# Mutating an antibody Fv against a Sphingomonas DUF6378 protein

Our target is a DUF6378 domain-containing protein from Sphingomonas: MSVETTLADRGTSYGEYTDGAKIAMDLFGIVQATPSYGSMSEDKQYAMFMFCAKMARLLNGDANHKDSWHDIAGYATLAHDRCVEVPA

Here is the starting Fv, with VH and VL each numbered sequentially: VH: QVQLQESGPGLVKPSETLSVTCTVSGGSISESLAYWGWIRQPPGKGLEWIGSIHYSGGTNYNPSLKSRVTISVDTSKNQFSLKLSSVTAADTAVYYCARRALIRRIGGGSSYSYLLDHWGQGTLVTVSS VL: DIQMTQSPSTLSASVGDSVTITCRASQSIEFFLAWYQQKPGKAPKLLIYKASILHSGVPSRFSGSGSGTEFTLTISSLQPDDFATYYCQQQFLGPLTFGQGTKLEIK

Here is the predicted structure of the unmutated complex.
């Protein structure tokens, strides 16, 4: 059941998107709408996108894809190393 | 249905502070998955994003304007405001307020998108002696 | 900042023509590109988001494509209502940035 035609959503340009890309795009849309995202530094914003992309790979039928898990850890470490201490 | 309306003085003297307020109706400014933004357009020219604010106070400003821009929110009045200091003739523009919000689309495509889905009508602010 | 460059700046066409407008990003924005239509004295109207997805109520003669740094908006079978200015906008990182605009004029 669709409010809009699925042909319009699946036009020639939509056919370029894999299921993994659709998942990543939906996840990142939610992330971008959160209270903190807009004030994040660009390096943390990019890390958030990479988390979404790697999670999409894992959730789209390849949960044991080691490189995706490795990359999540890598981006998380980079973000952690750039955090500024918050006063108590 | 959410509606946005800009208000404020249409004329500002050089070196002074430009001030515009956006009143939100038909919905609440206190949305957890939305940002409230300002975009301007000098006459006959293109669109420039100025910045946005989450109702909880988090801001994001265009670096080219950041030293002169303050965006604030007043949840009790369901309003958000722009102040741009030290204006010159280059700041003459139509000022739009807009909502950027997470929109769920039902269908075969992406289900969630973060969009500038509502715009005010715009208000011209002229910087002149 | 991610800079968005549109071409052409002005495009003349007749009713019934098909036209293509190009938008180029200074770095990859993946698929996070929107297209807007603006008529004189009016606010911009969203046409396309995520590079290729039509916003609700937008006619199917509008289409978008591209990813990474190169994007196109195509309007087939132009109608009188389509003569307007078109802007692309990146929605990926940092400050939102718009292209300079493309004015589509009736020939």
């Amino acid at each position: 059941m669709s409010v809009e035609t699925t042909l319009a959503d699946r036009g020639t340009s939509y056919g370029e998107y894999t299921d993994g890309a659709k998942i990543a795009m939906d996840l990142f849309g939610i992330v971008q709408a959160t209270p903190s995202y807009g004030s994040m530094s660009e390096d943390k914003q990019y890390a958030m996108f990479m988390f979404c992309a790697k999670m999409a790979r894992l959730l789209n039928g390849d949960a044991n894809h080691k490189d995706s898990w490795h990359d999540i850890a890598g981006y998380a470490t980079l973000a952690h190393d750039r955090c500024v201490e918050v006063p108590a | 249905q959410v509606q946005l309306q800009e208000s404020g003085p249409g004329l500002v003297k050089p070196s002074e502070t430009l001030s515009v307020t956006c009143t939100v109706s038909g919905g609440s400014i206190s949305e957890s998955l939305a940002y409230w933004g300002w975009i301007r357009q000098p006459p006959g020219k293109g669109l420039e994003w100025i910045g946005s604010i989450h109702y909880s106070g988090g801001t994001n400003y265009n670096p080219s304007l950041k030293s002169r821009v303050t965006i604030s929110v007043d949840t009790s009045k369901n309003q958000f405001s722009l102040k741009l200091s030290s204006v010159t003739a280059a700041d003459t523009a139509v000022y739009y307020c807009a909502r950027r919000a997470l929109i769920r689309r039902i269908g075969g495509g992406s289900s969630y998108s973060y969009l500038l889905d509502h715009w005010g009508q715009g208000t011209l602010v002229t910087v002149s002696s | 900042d991610i800079q968005m460059t549109q071409s052409p700046s002005t495009l003349s066409a007749s009713v019934g023509d098909s036209v293509t407008i190009t938008c180029r990003a200074s770095q990859s924005i993946e698929f996070f590109l929107a297209w807007y239509q603006q008529k004189p004295g009016k606010a911009p109207k969203l046409l396309i988001y995520k590079a290729s997805i039509l916003h609700s109520g937008v006619p199917s003669r509008f289409s978008g494509s591209g990813s990474g740094t190169e994007f196109t908006l195509t309007i087939s079978s132009l109608q009188p209502d389509d003569f307007a200015t078109y802007y692309c906008q990146q929605q990926f990182l940092g400050p939102l940035t718009f292209g300079q605009g493309t004015k589509l004029e009736i020939k």

Every structure and every effect on binding we discuss is computed, not measured.

## Leucine at VH 112, tyrosine at VL 30

We begin with leucine in place of VH Tyr112 and tyrosine in place of VL Glu30, a pair the calculation disfavors. Originally, Tyr112 in CDR-H3 grazes the target's Asp26 and Ile30, while Glu30 in CDR-L1 rests on target Phe49. The mutant has no reliable bound arrangement, and either mutation could be responsible. The starting design remains the running best.

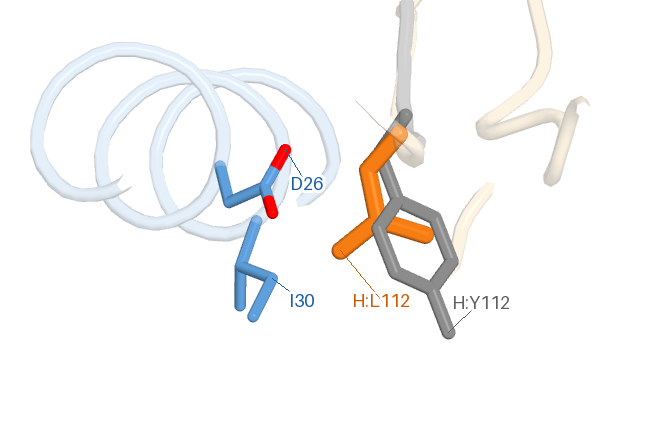
Leucine in place of VH Tyr112 near target Asp26 and Ile30, with the old side chain gray, the new one orange and the target's residues blue. These views use one predicted model apiece and draw its polar contacts as dashes; some don't hold up in repeat predictions, and the text doesn't count them.

## Asparagine at VH 33

Asparagine in place of VH Leu33 is predicted to improve binding. In CDR-H1, the leucine lies against target Ala33 and Thr34, whereas asparagine only brushes Ala33. Less contact does not explain a gain, though a polar side chain may sit comfortably at a partly exposed edge. This mutant becomes the running best.

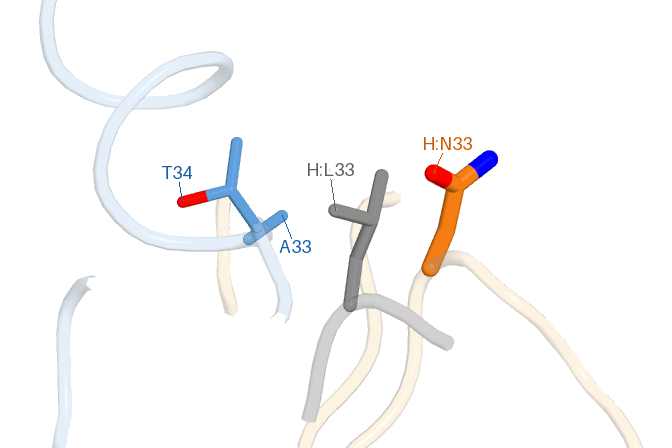
Asparagine in place of VH Leu33, beside target Ala33 and Thr34.

## Histidine at VL 92

With histidine in place of VL Phe92, predicted affinity decreases sharply. This CDR-L3 phenylalanine nestles among the target's Phe28, Tyr46 and Phe49, and its backbone hydrogen-bonds to target Tyr37. The mutant cannot be placed with confidence. Histidine is aromatic too, but smaller and more polar, probably a poor match for this hydrophobic cluster. We keep Phe92.

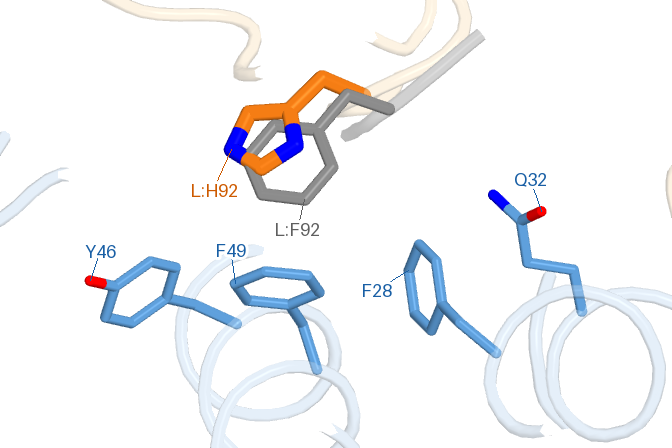
Histidine in place of VL Phe92, overlaid on the earlier pose with target Phe28, Gln32, Tyr46 and Phe49.

## Isoleucine at VH 110, phenylalanine at VH 114

Next come isoleucine in place of VH Ser110 and phenylalanine in place of VH Tyr114, and the calculation favors them. Both are in CDR-H3. Position 110 just reaches target Asp26 before and after, and either ring at 114 lies against target Gln32 and Ala33. That packing apparently needs no hydroxyl, but the unchanged contacts cannot tell us which mutation helps. Both join the running best.

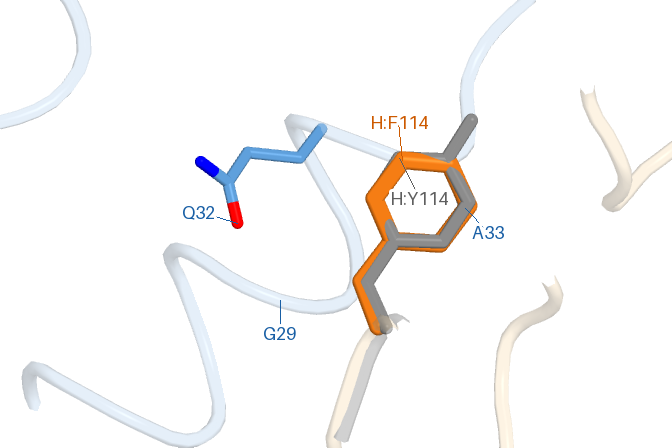
Phenylalanine in place of VH Tyr114, with target Gly29, Gln32 and Ala33.

## Isoleucine at VH 58, threonine at VH 111

Isoleucine in place of VH Gly58, together with threonine in place of VH Ser111, increases predicted affinity. In CDR-H2, glycine hardly reaches target Pro35, while isoleucine supplies a hydrophobic side chain that rests on it. Position 111 stays in glancing contact with target Asp26.

Elsewhere, VL Phe31 picks up target Ala8, VH Tyr35 loses its hydrogen bond to the Pro35 backbone, and VL Lys50 loses its salt bridge to Asp26. Covering the proline plausibly helps, though neither mutation is tested alone. We carry both forward.

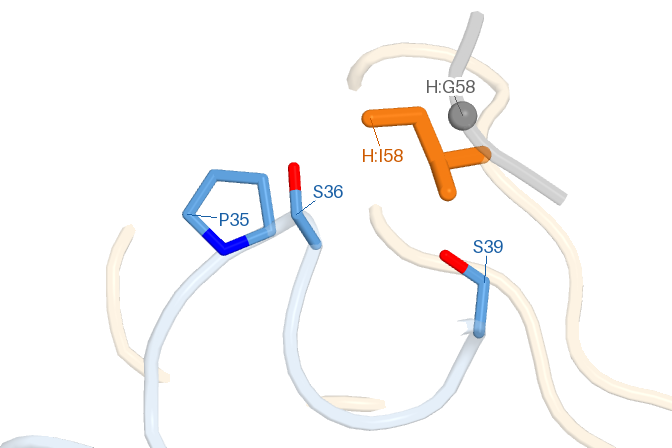
Isoleucine in place of VH Gly58, near target Pro35, Ser36 and Ser39.

## Aspartate at VL 93

Aspartate in place of VL Leu93 is strongly disfavored by the calculation. The leucine, in CDR-L3, leans on target Gln45 and Tyr46, and the mutant's position on the target is uncertain. Aspartate offers less nonpolar surface and brings a negative charge near target Glu42, both likely costs. Leu93 stays.

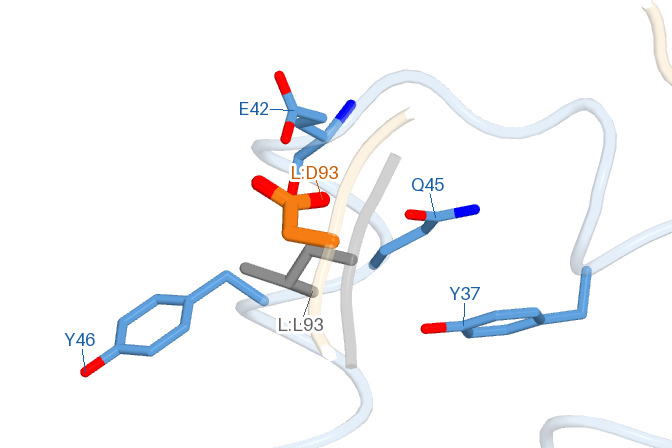
Aspartate in place of VL Leu93, overlaid on the earlier pose with target Tyr37, Glu42, Gln45 and Tyr46.

## Glycine at VH 102, serine at VL 53

Now take glycine in place of VH Leu102 and serine in place of VL Ile53: predicted affinity decreases steeply. Leu102 in CDR-H3 covers Gly29, Ile30 and Ala33 of the target, and glycine holds none of them steadily. In CDR-L2, serine hydrogen-bonds to target Tyr17, where isoleucine has no consistent contact. VH Tyr112 also gains contact with Gly29 and Ala33. These additions seem not to repay the lost hydrophobic packing, and we keep neither mutation.

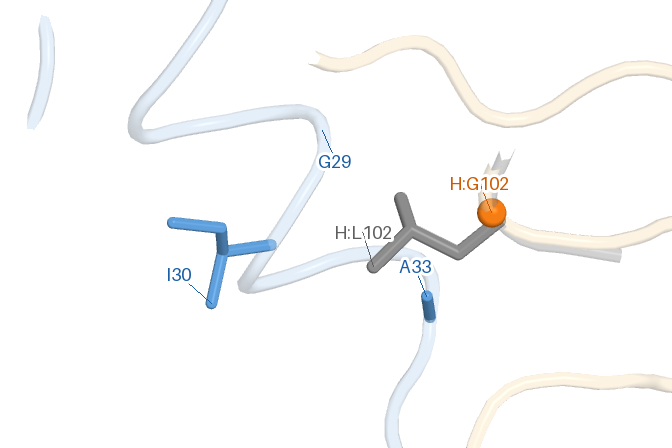
Glycine in place of VH Leu102, opposite target Gly29, Ile30 and Ala33.

## Leucine at VL 30, tryptophan at VL 31

Leucine in place of VL Glu30 with tryptophan in place of VL Phe31 is predicted to impair binding severely. In the running best, Glu30 touches target Thr5, Thr6 and Phe49 and hydrogen-bonds to the backbone of Thr6 and Leu7. Leucine, with no polar group, retains only Phe49. Phe31 meets target Leu7, Ala8, Tyr17 and Met25, and the bulkier tryptophan trades Leu7 for Ala21. Losing hold of the target's N-terminal loop may be the cost. Both are dropped.

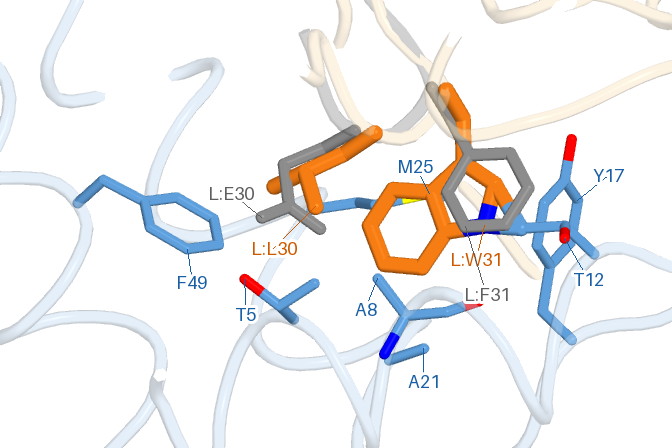
Tryptophan in place of VL Phe31 and leucine in place of VL Glu30, with target Thr5, Ala8, Tyr17, Ala21, Met25 and Phe49.

## Tyrosine at VH 54

The calculation heavily disfavors tyrosine in place of VH His54. Both rings sit against target Pro35 from CDR-H2, and the mutant even regains the salt bridge from VL Lys50 to target Asp26. The contacts leave this result unexplained, so we simply retain the histidine.

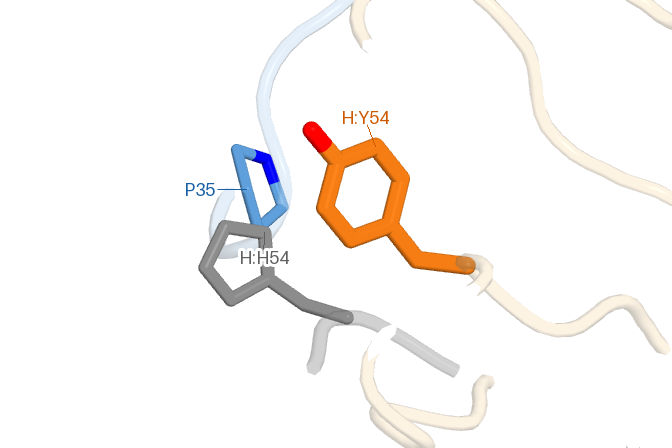
Tyrosine in place of VH His54, beside target Pro35.

## Aspartate at VH 35, methionine at VH 114

With aspartate in place of VH Tyr35 and methionine in place of VH Phe114, we see a large decrease in predicted affinity. Tyr35 in CDR-H1 lies against target Thr34 and Gly38 and hydrogen-bonds to their backbones, while Phe114 covers target Gln32 and Ala33. No dependable complex emerges for the mutant. Aspartate probably lacks tyrosine's reach and methionine lacks a flat face, but we cannot divide the blame. Both rings stay.

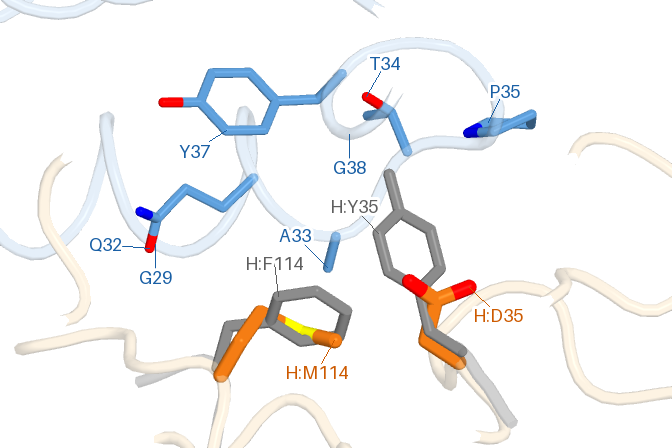
Aspartate in place of VH Tyr35 and methionine in place of VH Phe114, overlaid on the earlier pose with target Gln32, Ala33, Thr34 and Gly38.

## Phenylalanine at VH 112, serine at VL 92

Phenylalanine in place of VH Tyr112 and serine in place of VL Phe92 are predicted to impair binding greatly. Tyr112 now rests on target Ile30 and uses its backbone to hydrogen-bond with target Asp26, contacts phenylalanine could in principle preserve. Serine, however, is too small to fill Phe92's place in the target's aromatic cluster, making it the likelier cause. The mutant's docking is unresolved, and we discard it.

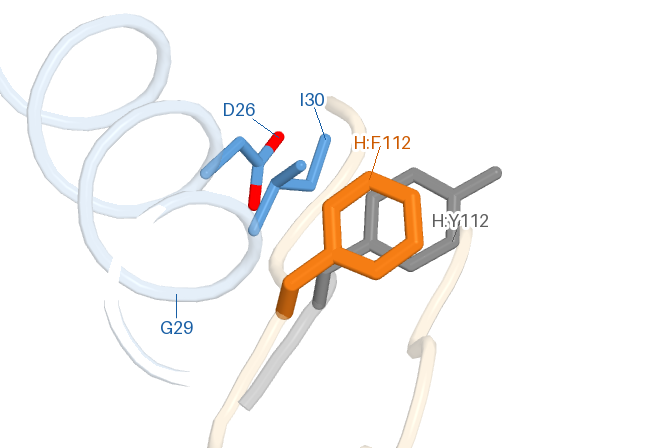
Phenylalanine in place of VH Tyr112, overlaid on the earlier pose with target Asp26, Gly29 and Ile30.

## Leucine at VL 31, alanine at VL 93

For leucine in place of VL Phe31 and alanine in place of VL Leu93, predicted affinity decreases markedly. One mutation removes the ring facing target Leu7, Ala8, Tyr17 and Met25, and the other shortens the side chain on target Gln45 and Tyr46. No convincing binding mode remains. Both replacements are nonpolar, so size and shape presumably matter at one site or both. The running best stands.

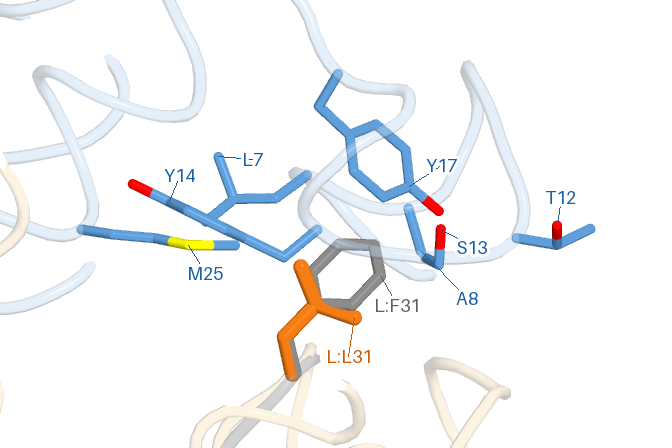
Leucine in place of VL Phe31, overlaid on the earlier pose with target Leu7, Ala8, Tyr17 and Met25.

## Histidine at VH 100

Histidine in place of VH Arg100 is strongly disfavored by the calculation. The arginine only skims target Gln32, yet without it the complex cannot be modelled reliably. So faint a contact hardly accounts for that. Perhaps arginine supports the shape of the long CDR-H3 loop. We leave it in.

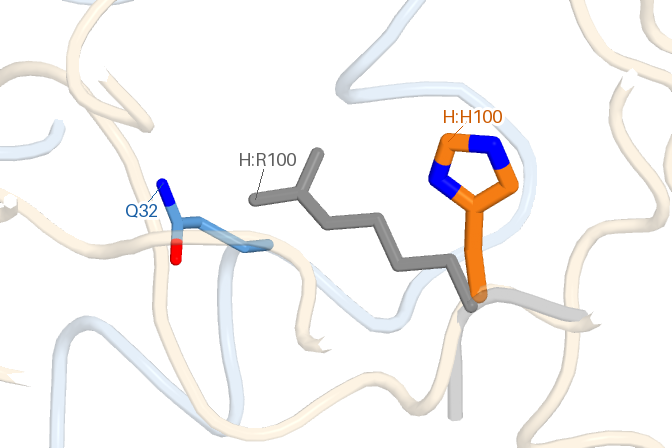
Histidine in place of VH Arg100, overlaid on the earlier pose with target Gln32.

## Tyrosine at VL 32, isoleucine at VL 92

Consider tyrosine in place of VL Phe32 with isoleucine in place of VL Phe92, a pair predicted to impair binding badly. The two phenylalanines share target Phe28 and Phe49, with Phe32 also reaching Met25 and Phe92 reaching Tyr46. The mutant's placement is doubtful. Adding a hydroxyl here could be costly, as could exchanging a flat ring for a branched chain. Neither mutation is kept.

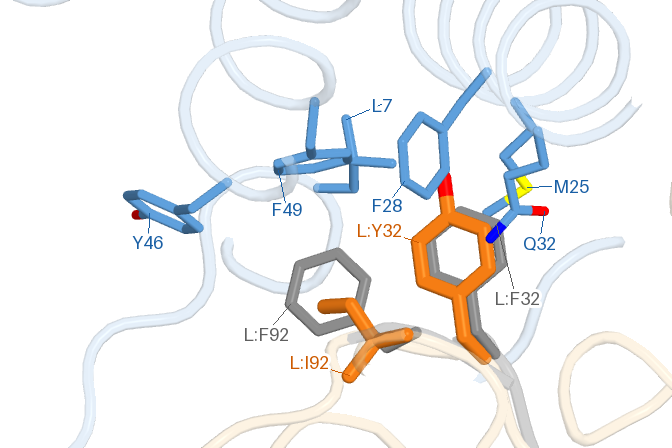
Isoleucine in place of VL Phe92 and tyrosine in place of VL Phe32, overlaid on the earlier pose with target Met25, Phe28, Tyr46 and Phe49.

## Methionine at VL 32

Methionine in place of VL Phe32 leaves predicted affinity essentially unchanged. It keeps the contacts with target Met25 and Phe28 and gives up Phe49. A flexible hydrophobic side chain apparently serves about as well as a ring at this CDR-L1 position. With nothing gained, the running best keeps Phe32.

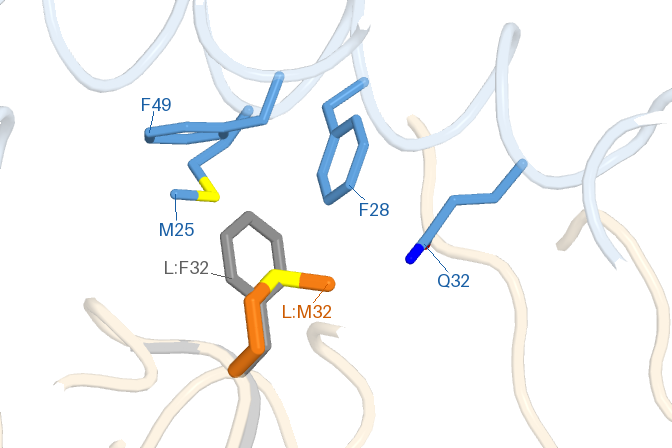
Methionine in place of VL Phe32, among target Met25, Phe28, Gln32 and Phe49.

## Methionine at VH 112, tyrosine at VL 31

The calculation sharply disfavors methionine in place of VH Tyr112 combined with tyrosine in place of VL Phe31. The first removes the ring resting on target Ile30, and the second adds a hydroxyl to the ring beside target Leu7, Ala8, Tyr17 and Met25. Either might disturb the fit, but the mutant yields no trustworthy structure to inspect. We set both aside.

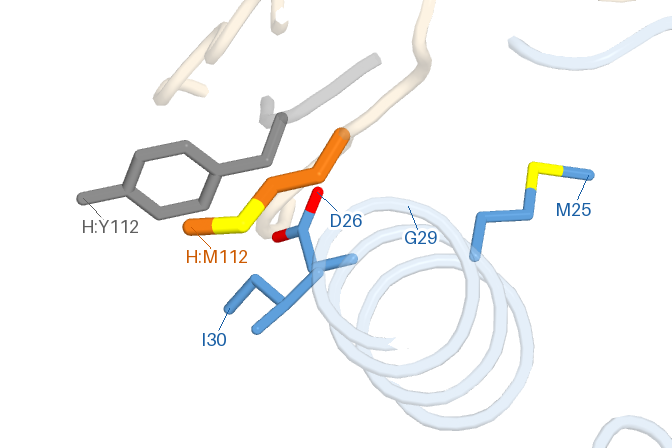
Methionine in place of VH Tyr112, overlaid on the earlier pose with target Met25, Asp26, Gly29 and Ile30.

## Proline at VH 33

Proline in place of VH Asn33 is about neutral in the calculation. It sits more fully on target Ala33 than asparagine does, and VH Tyr35 gains a hydrogen bond to the backbone of target Tyr37. Recall that leucine also packs here and is less favored than asparagine, so touching Ala33 does not seem to decide the outcome. Asn33 remains.

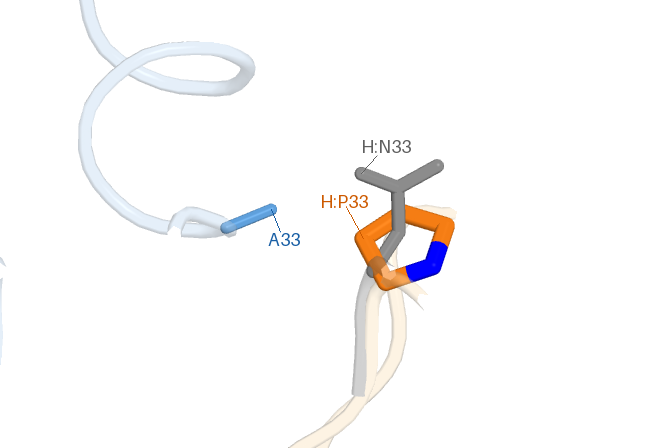
Proline in place of VH Asn33, next to target Ala33.

## Tyrosine at VL 30, histidine at VL 31

With tyrosine in place of VL Glu30 and histidine in place of VL Phe31, predicted affinity decreases greatly. Tyrosine retains only target Phe49, forfeiting glutamate's backbone hydrogen bonds. Histidine keeps target Tyr17 and Met25 but loses Leu7 and Ala8. The backbone of VH Ile110 gains a hydrogen bond to target Lys22, and VL Lys50 again pairs with target Asp26. These gains apparently cannot offset releasing the N-terminal loop, and we keep neither mutation.

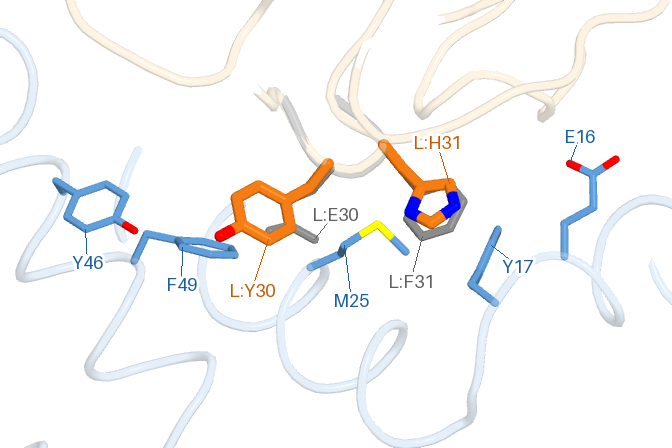
Histidine in place of VL Phe31 and tyrosine in place of VL Glu30, with the earlier binder overlaid on the new pose near target Tyr17, Met25 and Phe49.

## What this target asks of a binder

The best design overall carries Asn33, Ile58, Ile110, Thr111 and Phe114 in VH, with VL unchanged. Its predicted binding is much better than the starting design's, and its modelled interface is moderately confident.

Here is its sequence: VH: QVQLQESGPGLVKPSETLSVTCTVSGGSISESNAYWGWIRQPPGKGLEWIGSIHYSGITNYNPSLKSRVTISVDTSKNQFSLKLSSVTAADTAVYYCARRALIRRIGGGITYSFLLDHWGQGTLVTVSS VL: DIQMTQSPSTLSASVGDSVTITCRASQSIEFFLAWYQQKPGKAPKLLIYKASILHSGVPSRFSGSGSGTEFTLTISSLQPDDFATYYCQQQFLGPLTFGQGTKLEIK

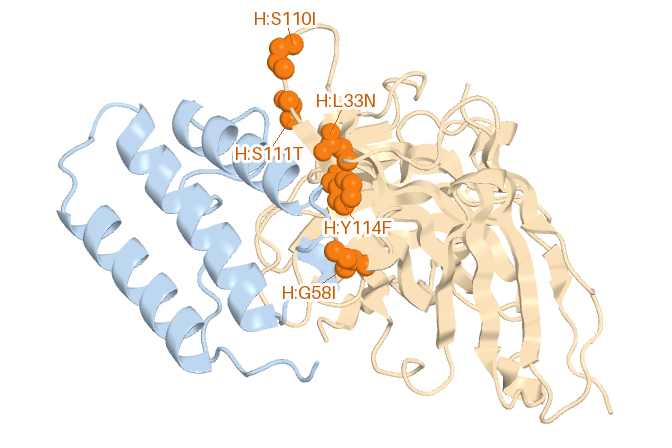
The final complex, with the target pale blue, the binder pale orange and the side chains that differ from the start as orange spheres.

On the VL side, the predictions favor hydrophobic cover for the target's helices: Phe92 against Phe28, Tyr46 and Phe49, Leu93 against Gln45 and Tyr46, and phenylalanine or methionine at 32. They also favor Glu30 and Phe31 holding the target's N-terminal loop, though those two are only ever mutated in pairs.

On the VH side, the favored design lays Leu102, Tyr112 and Phe114 along target Gly29 to Ala33. His54 and Ile58 cover target Pro35, and Tyr35 hydrogen-bonds to the nearby backbone. Position 33 does well with asparagine or proline.

The single mutations to avoid are histidine at VL 92, aspartate at VL 93, tyrosine at VH 54 and histidine at VH 100. Paired mutations also caution against shrinking the hydrophobic anchors. Above all, the predictions favor keeping that packing intact, and an extra hydrogen bond or salt bridge elsewhere does not appear to make up for losing it.